User: The target is integration host factor subunit beta from Candidatus Pelagibacterales.

Target sequence: MSNLELIKKLKEKNPNINQSEFKNILDIFFKTISNILKNKNDVEIRGLGRWYCKKLKENFNARNPSTNKLIYKPERIKVRFKSSKKFNKIINE

Starting minibinder: GEEEEEETKETLKEAHEGLEENTEEFSDILEEYEEAEEEDPEEAEKKEKELEKISAKMGSFVILILSLTGNKGAVEALKSFLSS

The predicted pose of the binder on its target:
């Protein structure tokens, strides 16, 4: 979905939200999500899903996707999003 | 009708994919930000602005999904979440 399509659909579905109000909500979202995830905590929105931190273990057999050569990947923490069961049912039937 | 319902499902699938893609990008940039934070303030500031842009897309997809699936107004739902 392009940025223009996303903006168009947001406006269609939220005609009463002015641009200033929308920007303010997104700024609060950024600050909240960033702080929680920087602290390695989870963030959940009911009916949608949750962001969580997943520890990726050390991998001696990882491959460079460009060269297919083995590379070392240290243990690290990644943020993932997992959709809720309710949301999955809606999009998959 | 049936065409609207199918279009809504396709929009939700695209929004879900967009949310997952931007979450992965957010994770990658957050890692780079944390590496730069103590050693390279200019790089850290650049990464923070990138995180803000990615987060705006994530938040936009969240609002779209809540608008299409929600029993309450999407902004009201997100405000309630962010207030807790």
């Amino acid at each position: 979905m392009s940025n223009l399509e996303l903006i168009k659909k947001l406006k269609e579905k939220n005609p009463n939200i002015n641009q200033s109000e929308f920007k303010n909500i997104l700024d609060i979202f950024f600050k909240t999500i960033s702080n929680i995830l920087k602290n390695k905590n989870d963030v959940e929105i009911r009916g949608l899903g949750r962001w969580y931190c997943k520890k990726l273990k050390e991998n001696f057999n990882a491959r460079n996707p460009s060269t297919n050569k083995l590379i070392y990947k240290p243990e690290r923490i990644k943020v993932r999003f997992k959709s809720s069961k309710k949301f999955n049912k809606i999009i998959n039937e | 009708g049936e065409e609207e319902e199918e279009e809504t499902k396709e929009t939700l699938k695209e929004a879900h994919e967009g949310l997952e893609e931007n979450t992965e990008e957010f994770s990658d940039i957050l890692e780079e930000y944390e590496e730069a934070e103590e050693e390279d303030p200019e790089e850290a500031e650049k990464k923070e602005k990138e995180l803000e842009k990615i987060s705006a897309k994530m938040g936009s997809f969240v609002i779209l999904i809540l608008s299409l699936t929600g029993n309450k107004g999407a902004v009201e739902a997100l405000k309630s979440f962010l207030s807790s």

Every structure and binding outcome here is computed, not measured.

What does L30F/M58V/V62F do to the binder?

Reply: Predicted binding is greatly reduced. V58 gives up methionine's contacts with target F29 and W51 and meets I33 instead. F62 keeps valine's partners and adds target I45, while F30 shifts from target K38 to L37. Trading a flexible side chain for a short one beside a new ring may spoil the fit, though no change is isolated.

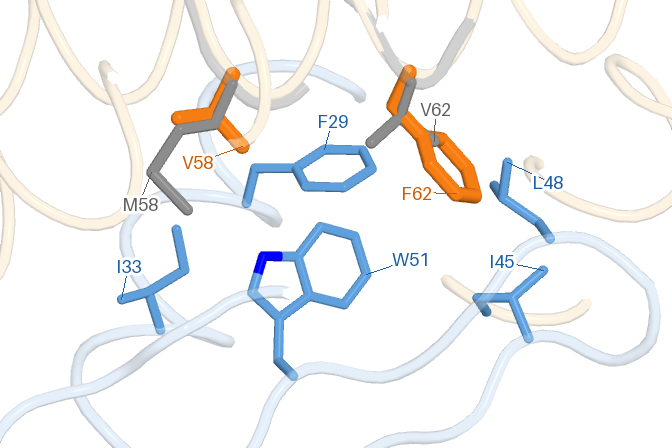
V62F and M58V near target F29, I33, I45, L48 and W51, with old side chains gray, new ones orange and target residues blue. Only one of the repeated predictions is pictured each time, with dashes for its possible hydrogen bonds; the text goes by what most predictions agree on, which may be fewer bonds.

User: And L51Q/G59M/L82M?

Reply: This mutant is expected to be a weaker binder. Q51 trades packing on target F30 for a hydrogen bond to K38, and M82 loses target F29 and T32 while reaching I25. M59 gains contacts with target F29, F30, I33 and W51, but may crowd a spot where glycine allows a close approach.

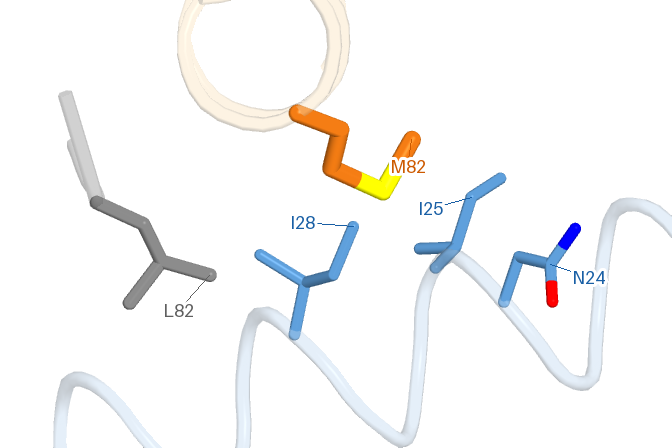
L82M near target N24, I25 and I28, with the old binder laid onto the new pose.

User: What about L12I/L51V/I65V?

Reply: The set is computed to be unfavorable. V51 hardly reaches target F30, which leucine covers. I12 swaps target I91 for I90, and V65 stays on target L48 and F87. Shorter side chains probably fill these nonpolar surfaces less completely.

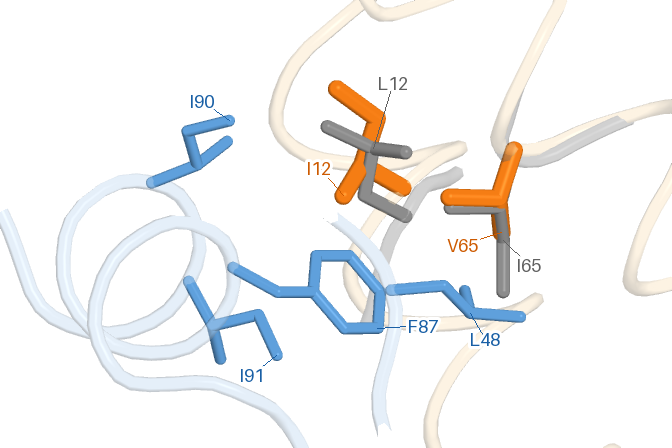
L12I and I65V beside target L48, F87, I90 and I91.

User: How does T23V/L68W/A74H fare?

Reply: Predicted binding is essentially unchanged. V23 loses threonine's hydrogen bond to target W51 but still sits against W51, V79, R80 and F81, suggesting that shape matters more than the hydroxyl. W68 adds contacts with target K9 and E12, which could offset a loss. H74 makes no lasting contact.

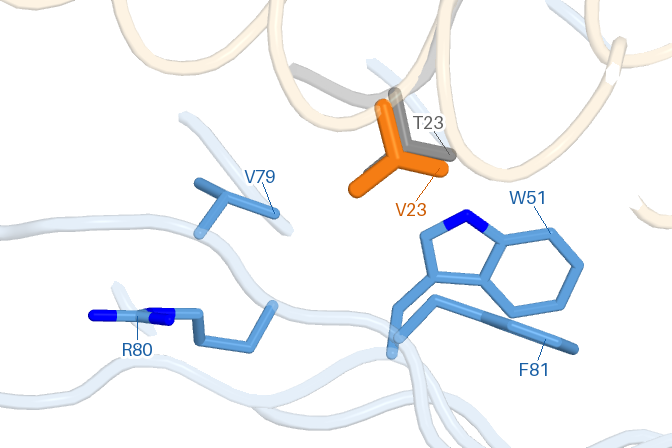
T23V among target W51, V79, R80 and F81.

User: What happens with T11E/S55G/A74P?

Reply: These changes are predicted to be harmless. E11 turns a contact with target K9 into a salt bridge, while G55 largely lets go of target F30. P74, like alanine, only grazes target N14. The gain and loss may cancel, or both may be minor.

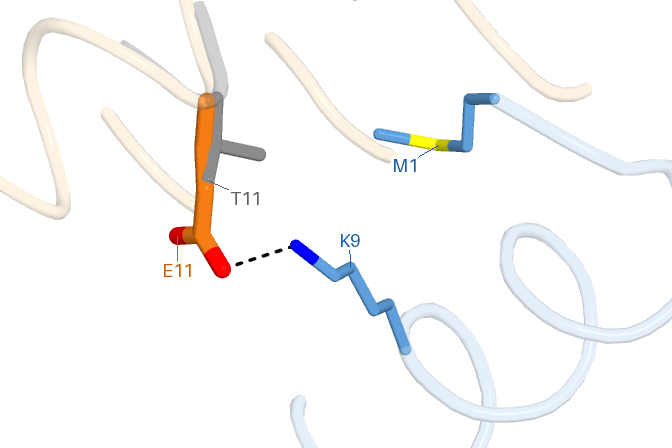
T11E near target M1 and K9.

User: And L12S/L30I/K79I?

Reply: Predicted binding is reduced. Small, polar S12 nearly loses the hydrophobic patch of target F87 and I91, and I30 leaves target K38 with little in return. I79 retains the contact with target I25, so the other changes are likelier causes.

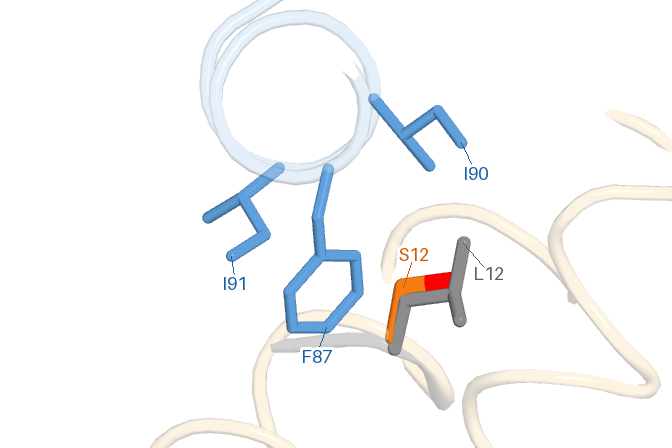
L12S opposite target F87, I90 and I91.

User: What comes of S27W/K57Q/I63S?

Reply: The mutant is expected to be a far weaker binder, and it cannot be placed reliably on the target. In the template, still the starting design, S27 hydrogen-bonds to the target V79 backbone, K57 bonds to target N3, and I63 rests on target L10 and F22. Tryptophan may not fit, and serine may leave a hydrophobic gap.

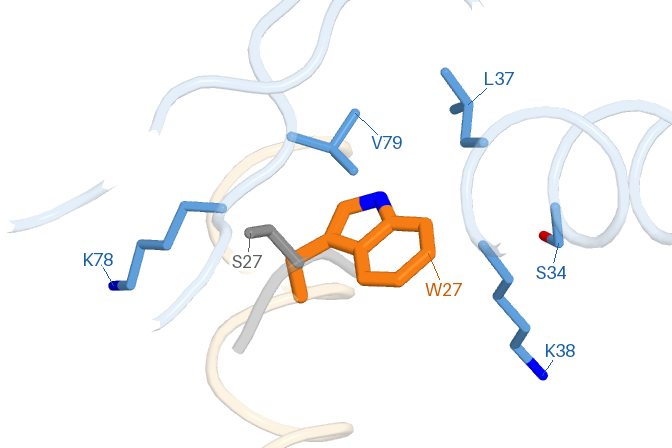
S27W near target S34, L37, K38, K78 and V79.

User: How about S27Q/L64P/L82M?

Reply: This is computed to be highly unfavorable, with a pose too uncertain to read contacts from. Binder L64 normally lies against target M1, L6 and K9, and proline there could break the second helix. Changing S27 and L82 also puts their contacts at risk.

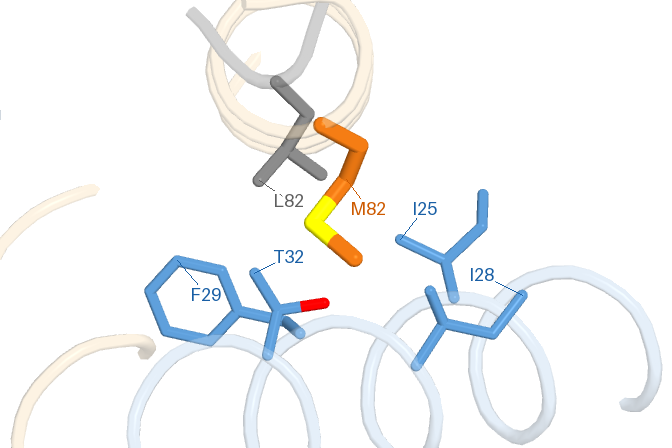
L82M beside target I25, I28, F29 and T32.

User: What does E52Y/S55V/K57H do?

Reply: It leaves predicted binding about the same. Y52 replaces a like-charge approach to target D27 with a hydrogen bond, V55 adds target F29, and H57 keeps the bond to target N3. However, binder L51 and M58 lose target F30 and F29 respectively, perhaps cancelling the gains.

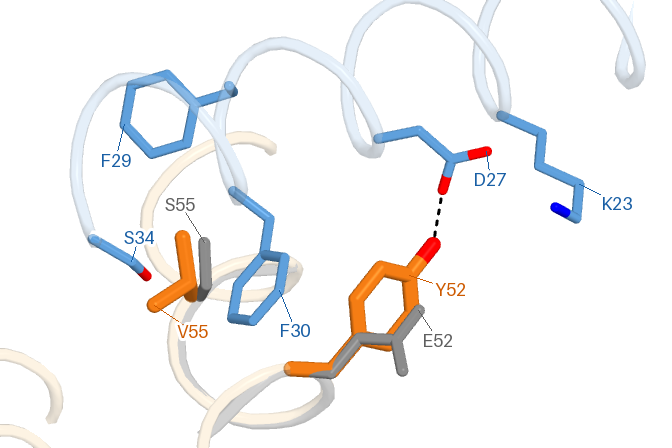
E52Y and S55V near target D27, F29 and F30.

User: And E7D/E14D/F61L?

Reply: The combination is predicted to be harmless. L61 rests on target L6 as phenylalanine does, so a ring seems unnecessary. D7 and D14 only brush target K9 and M1, suggesting peripheral roles.

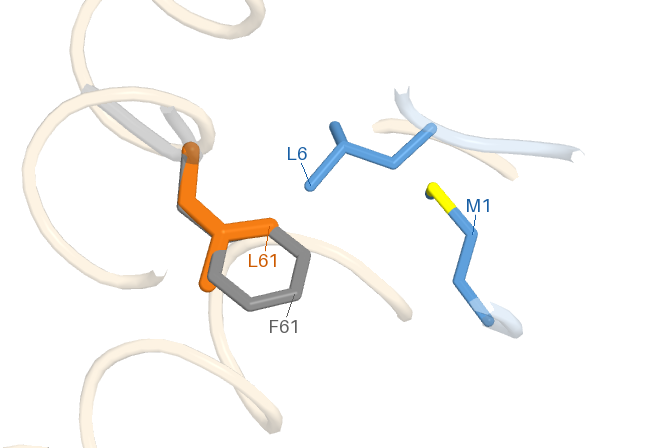
F61L beside target M1 and L6.

User: What about E7L/D28P/E48Q?

Reply: A weaker binder is expected. P28 loses aspartate's salt bridge to target K78 and may distort the first helix. Binder positions 7 and 48 have little or no target contact before or after, making proline the main suspect.

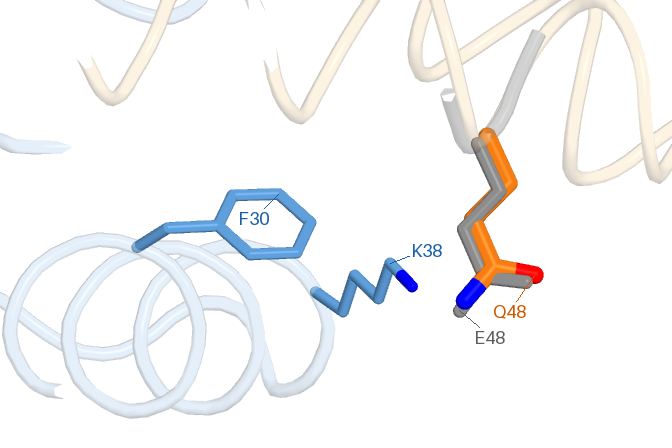
E48Q near target F30 and K38.

User: How does H16L/S55A/K57R fare?

Reply: Predicted binding is improved, and this mutant becomes the template. Histidine touches target F87 and I91, whereas L16 settles against F81, S83 and F87, plausibly a better match for those aromatic rings. A55 keeps target F30 and suits a helix, while R57 only skims target N3. The credit cannot be divided among them.

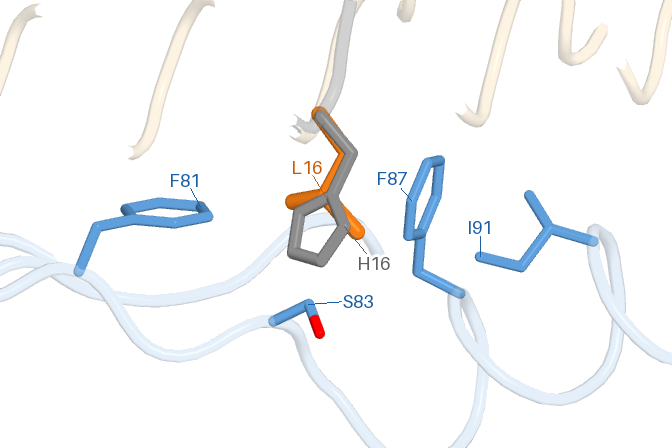
H16L among target F81, S83, F87 and I91.

User: What does E20L/F26W/I65D do to that template?

Reply: It is predicted to be harmful. L20 gains packing on target F81, and W26 trades target I33 for V79. D65 remains against target L48 and F87, but burying a charge where isoleucine sat is probably costly.

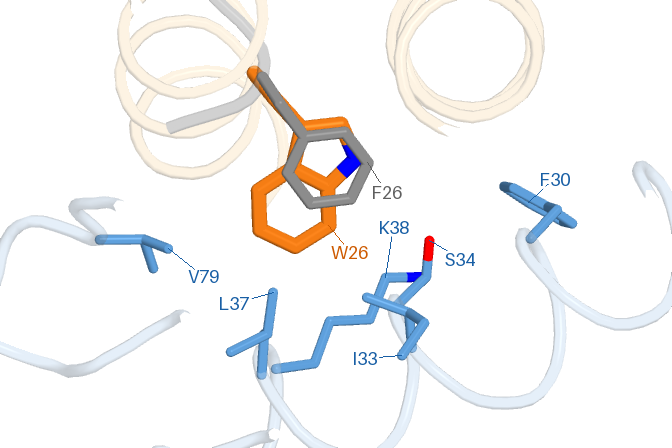
F26W near target I33, S34, L37 and V79.

User: And K13Y/T23V/F26H?

Reply: Predicted binding is sharply reduced. H26 loses most of phenylalanine's packing on target I33, S34 and L37, and Y13 slips away from target I91. V23 again drops the hydrogen bond to target W51, but it was tolerated earlier, which points toward the other changes.

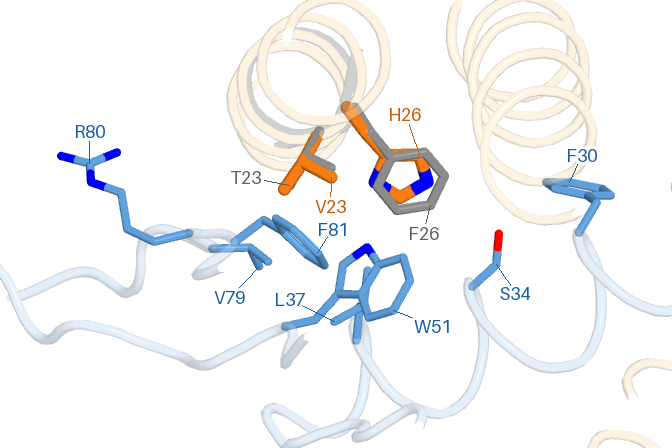
T23V and F26H near target S34, L37, W51, V79, R80 and F81.

User: What happens with L12M/E48Y/F81E?

Reply: The mutant is expected to be a stronger binder, and its changes carry forward into the template. E81 gives up target V43 and E44 but keeps I45, and gains a salt bridge and backbone hydrogen bond with target R46. M12 adds target I90 to F87 and I91, and Y48 packs against target F30, which glutamate scarcely reaches. Any of these could contribute.

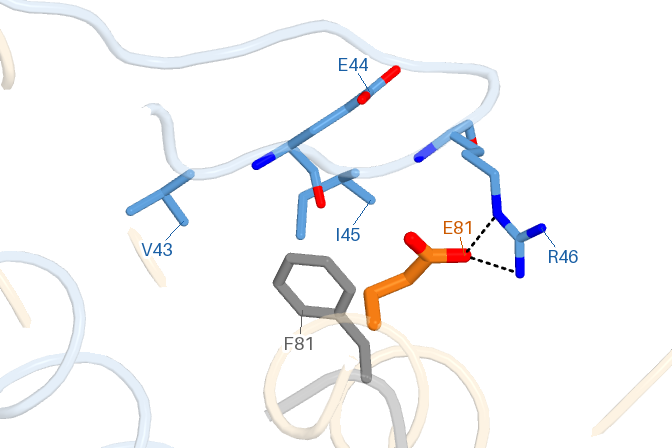
F81E beside target V43, E44, I45 and R46.

User: How about K9F/S27D/L78V?

Reply: This is computed to be strongly unfavorable. F9 loses lysine's hydrogen bond to the target E93 backbone. Yet D27 keeps the bond to target V79 and adds a salt bridge with K78, and V78 stays on target I25. The contacts do not readily explain so large a drop.

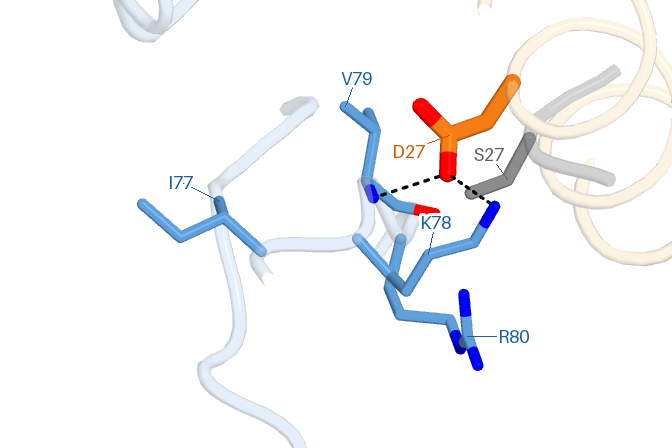
S27D near target I77, K78, V79 and R80.

User: And E14Q/D28E/L82E?

Reply: A much weaker binder is expected. E82 withdraws from target I28, F29 and T32, a largely nonpolar patch that presumably rejects the charge, and binder V75 loses target I17 and I25. E28 loses the salt bridge to target K78 despite keeping its charge. Q14 remains marginal.

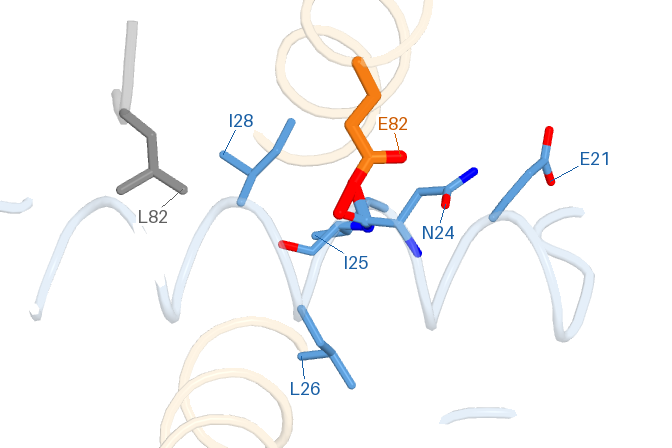
L82E near target E21, N24, I25, L26 and I28, with the old binder laid onto the new pose.

User: What does T23F/F26L/I63L do?

Reply: It is predicted to be very harmful, and no trustworthy pose emerges. Binder T23 is enclosed by target W51, V79, R80 and F81, so phenylalanine may be too large there. The other changes could disturb packing on target I33, L10 and F22.

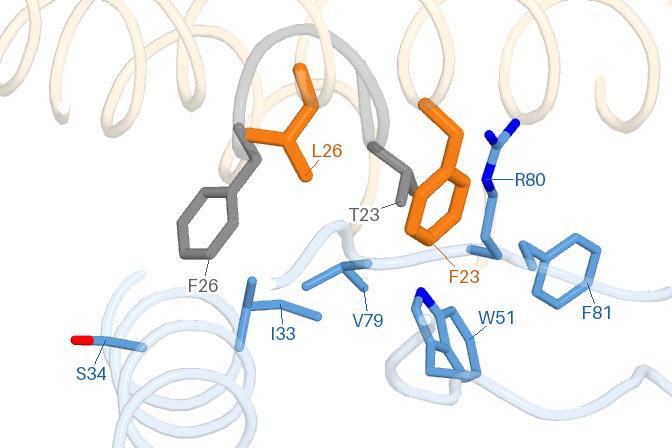
T23F and F26L near target I33, S34, W51, V79, R80 and F81.

User: What about G59F/V62E/I63L?

Reply: Predicted binding is heavily reduced. F59 reaches target F22, I25 and F29, while L63 loses F22. E62 leaves target L48 and puts a charge against I45 and W51. Crowding and a buried charge are both plausible causes.

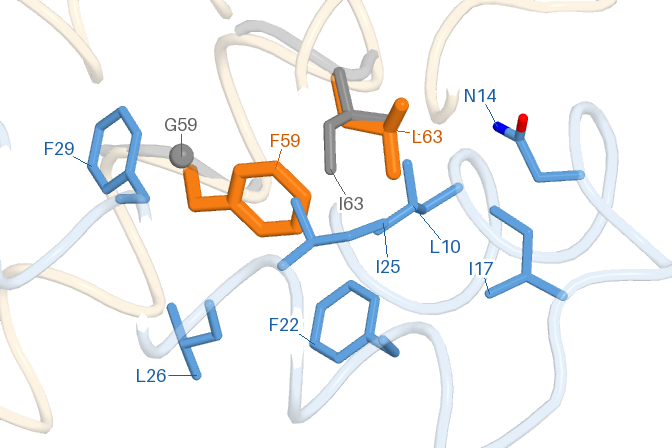
I63L and G59F near target L10, F22, I25 and F29.

User: Which design is best overall?

Reply: The template carrying H16L/S55A/K57R and L12M/E48Y/F81E. It is expected to be a far stronger binder than the start, and its interface is modelled with confidence.

Final sequence: GEEEEEETKETMKEALEGLEENTEEFSDILEEYEEAEEEDPEEAEKKYKELEKIAARMGSFVILILSLTGNKGAVEALKSELSS

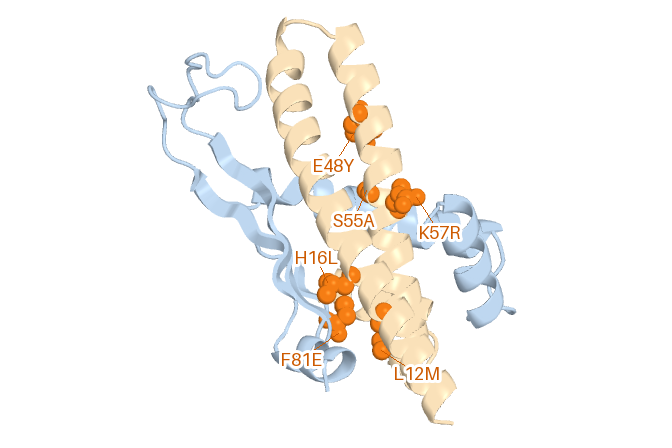
The final complex, with the target pale blue, the binder pale orange and side chains that differ from the start as orange spheres.

User: What does this target want from a binder?

Reply: The predictions favor broad hydrophobic coverage, though every lesson is inferred from grouped changes. On the binder's first helix, that means M12 and L16 against the target's F81 to I91 region, a compact threonine or valine at 23 beside target W51, and F26 on target I33. On the second, Y48 and L51 cover target F30, M58 and V62 meet target W51, I63 meets target L10 and F22, L64 meets target L6, and I65 meets target L48 and F87. On the third, V75, L78 and L82 cover the surface around target I25 and F29.

Polar residues are favored where they have a partner: binder S27 with the target V79 backbone, D28 and E31 with target K78, and E81 with target R46.

The predictions argue against charges at binder positions 62, 65 and 82, prolines at 28 and 64, bulky residues at 23, 27 and 59, and shortened side chains on the hydrophobic patches. Extra contacts alone do not ensure better predicted binding.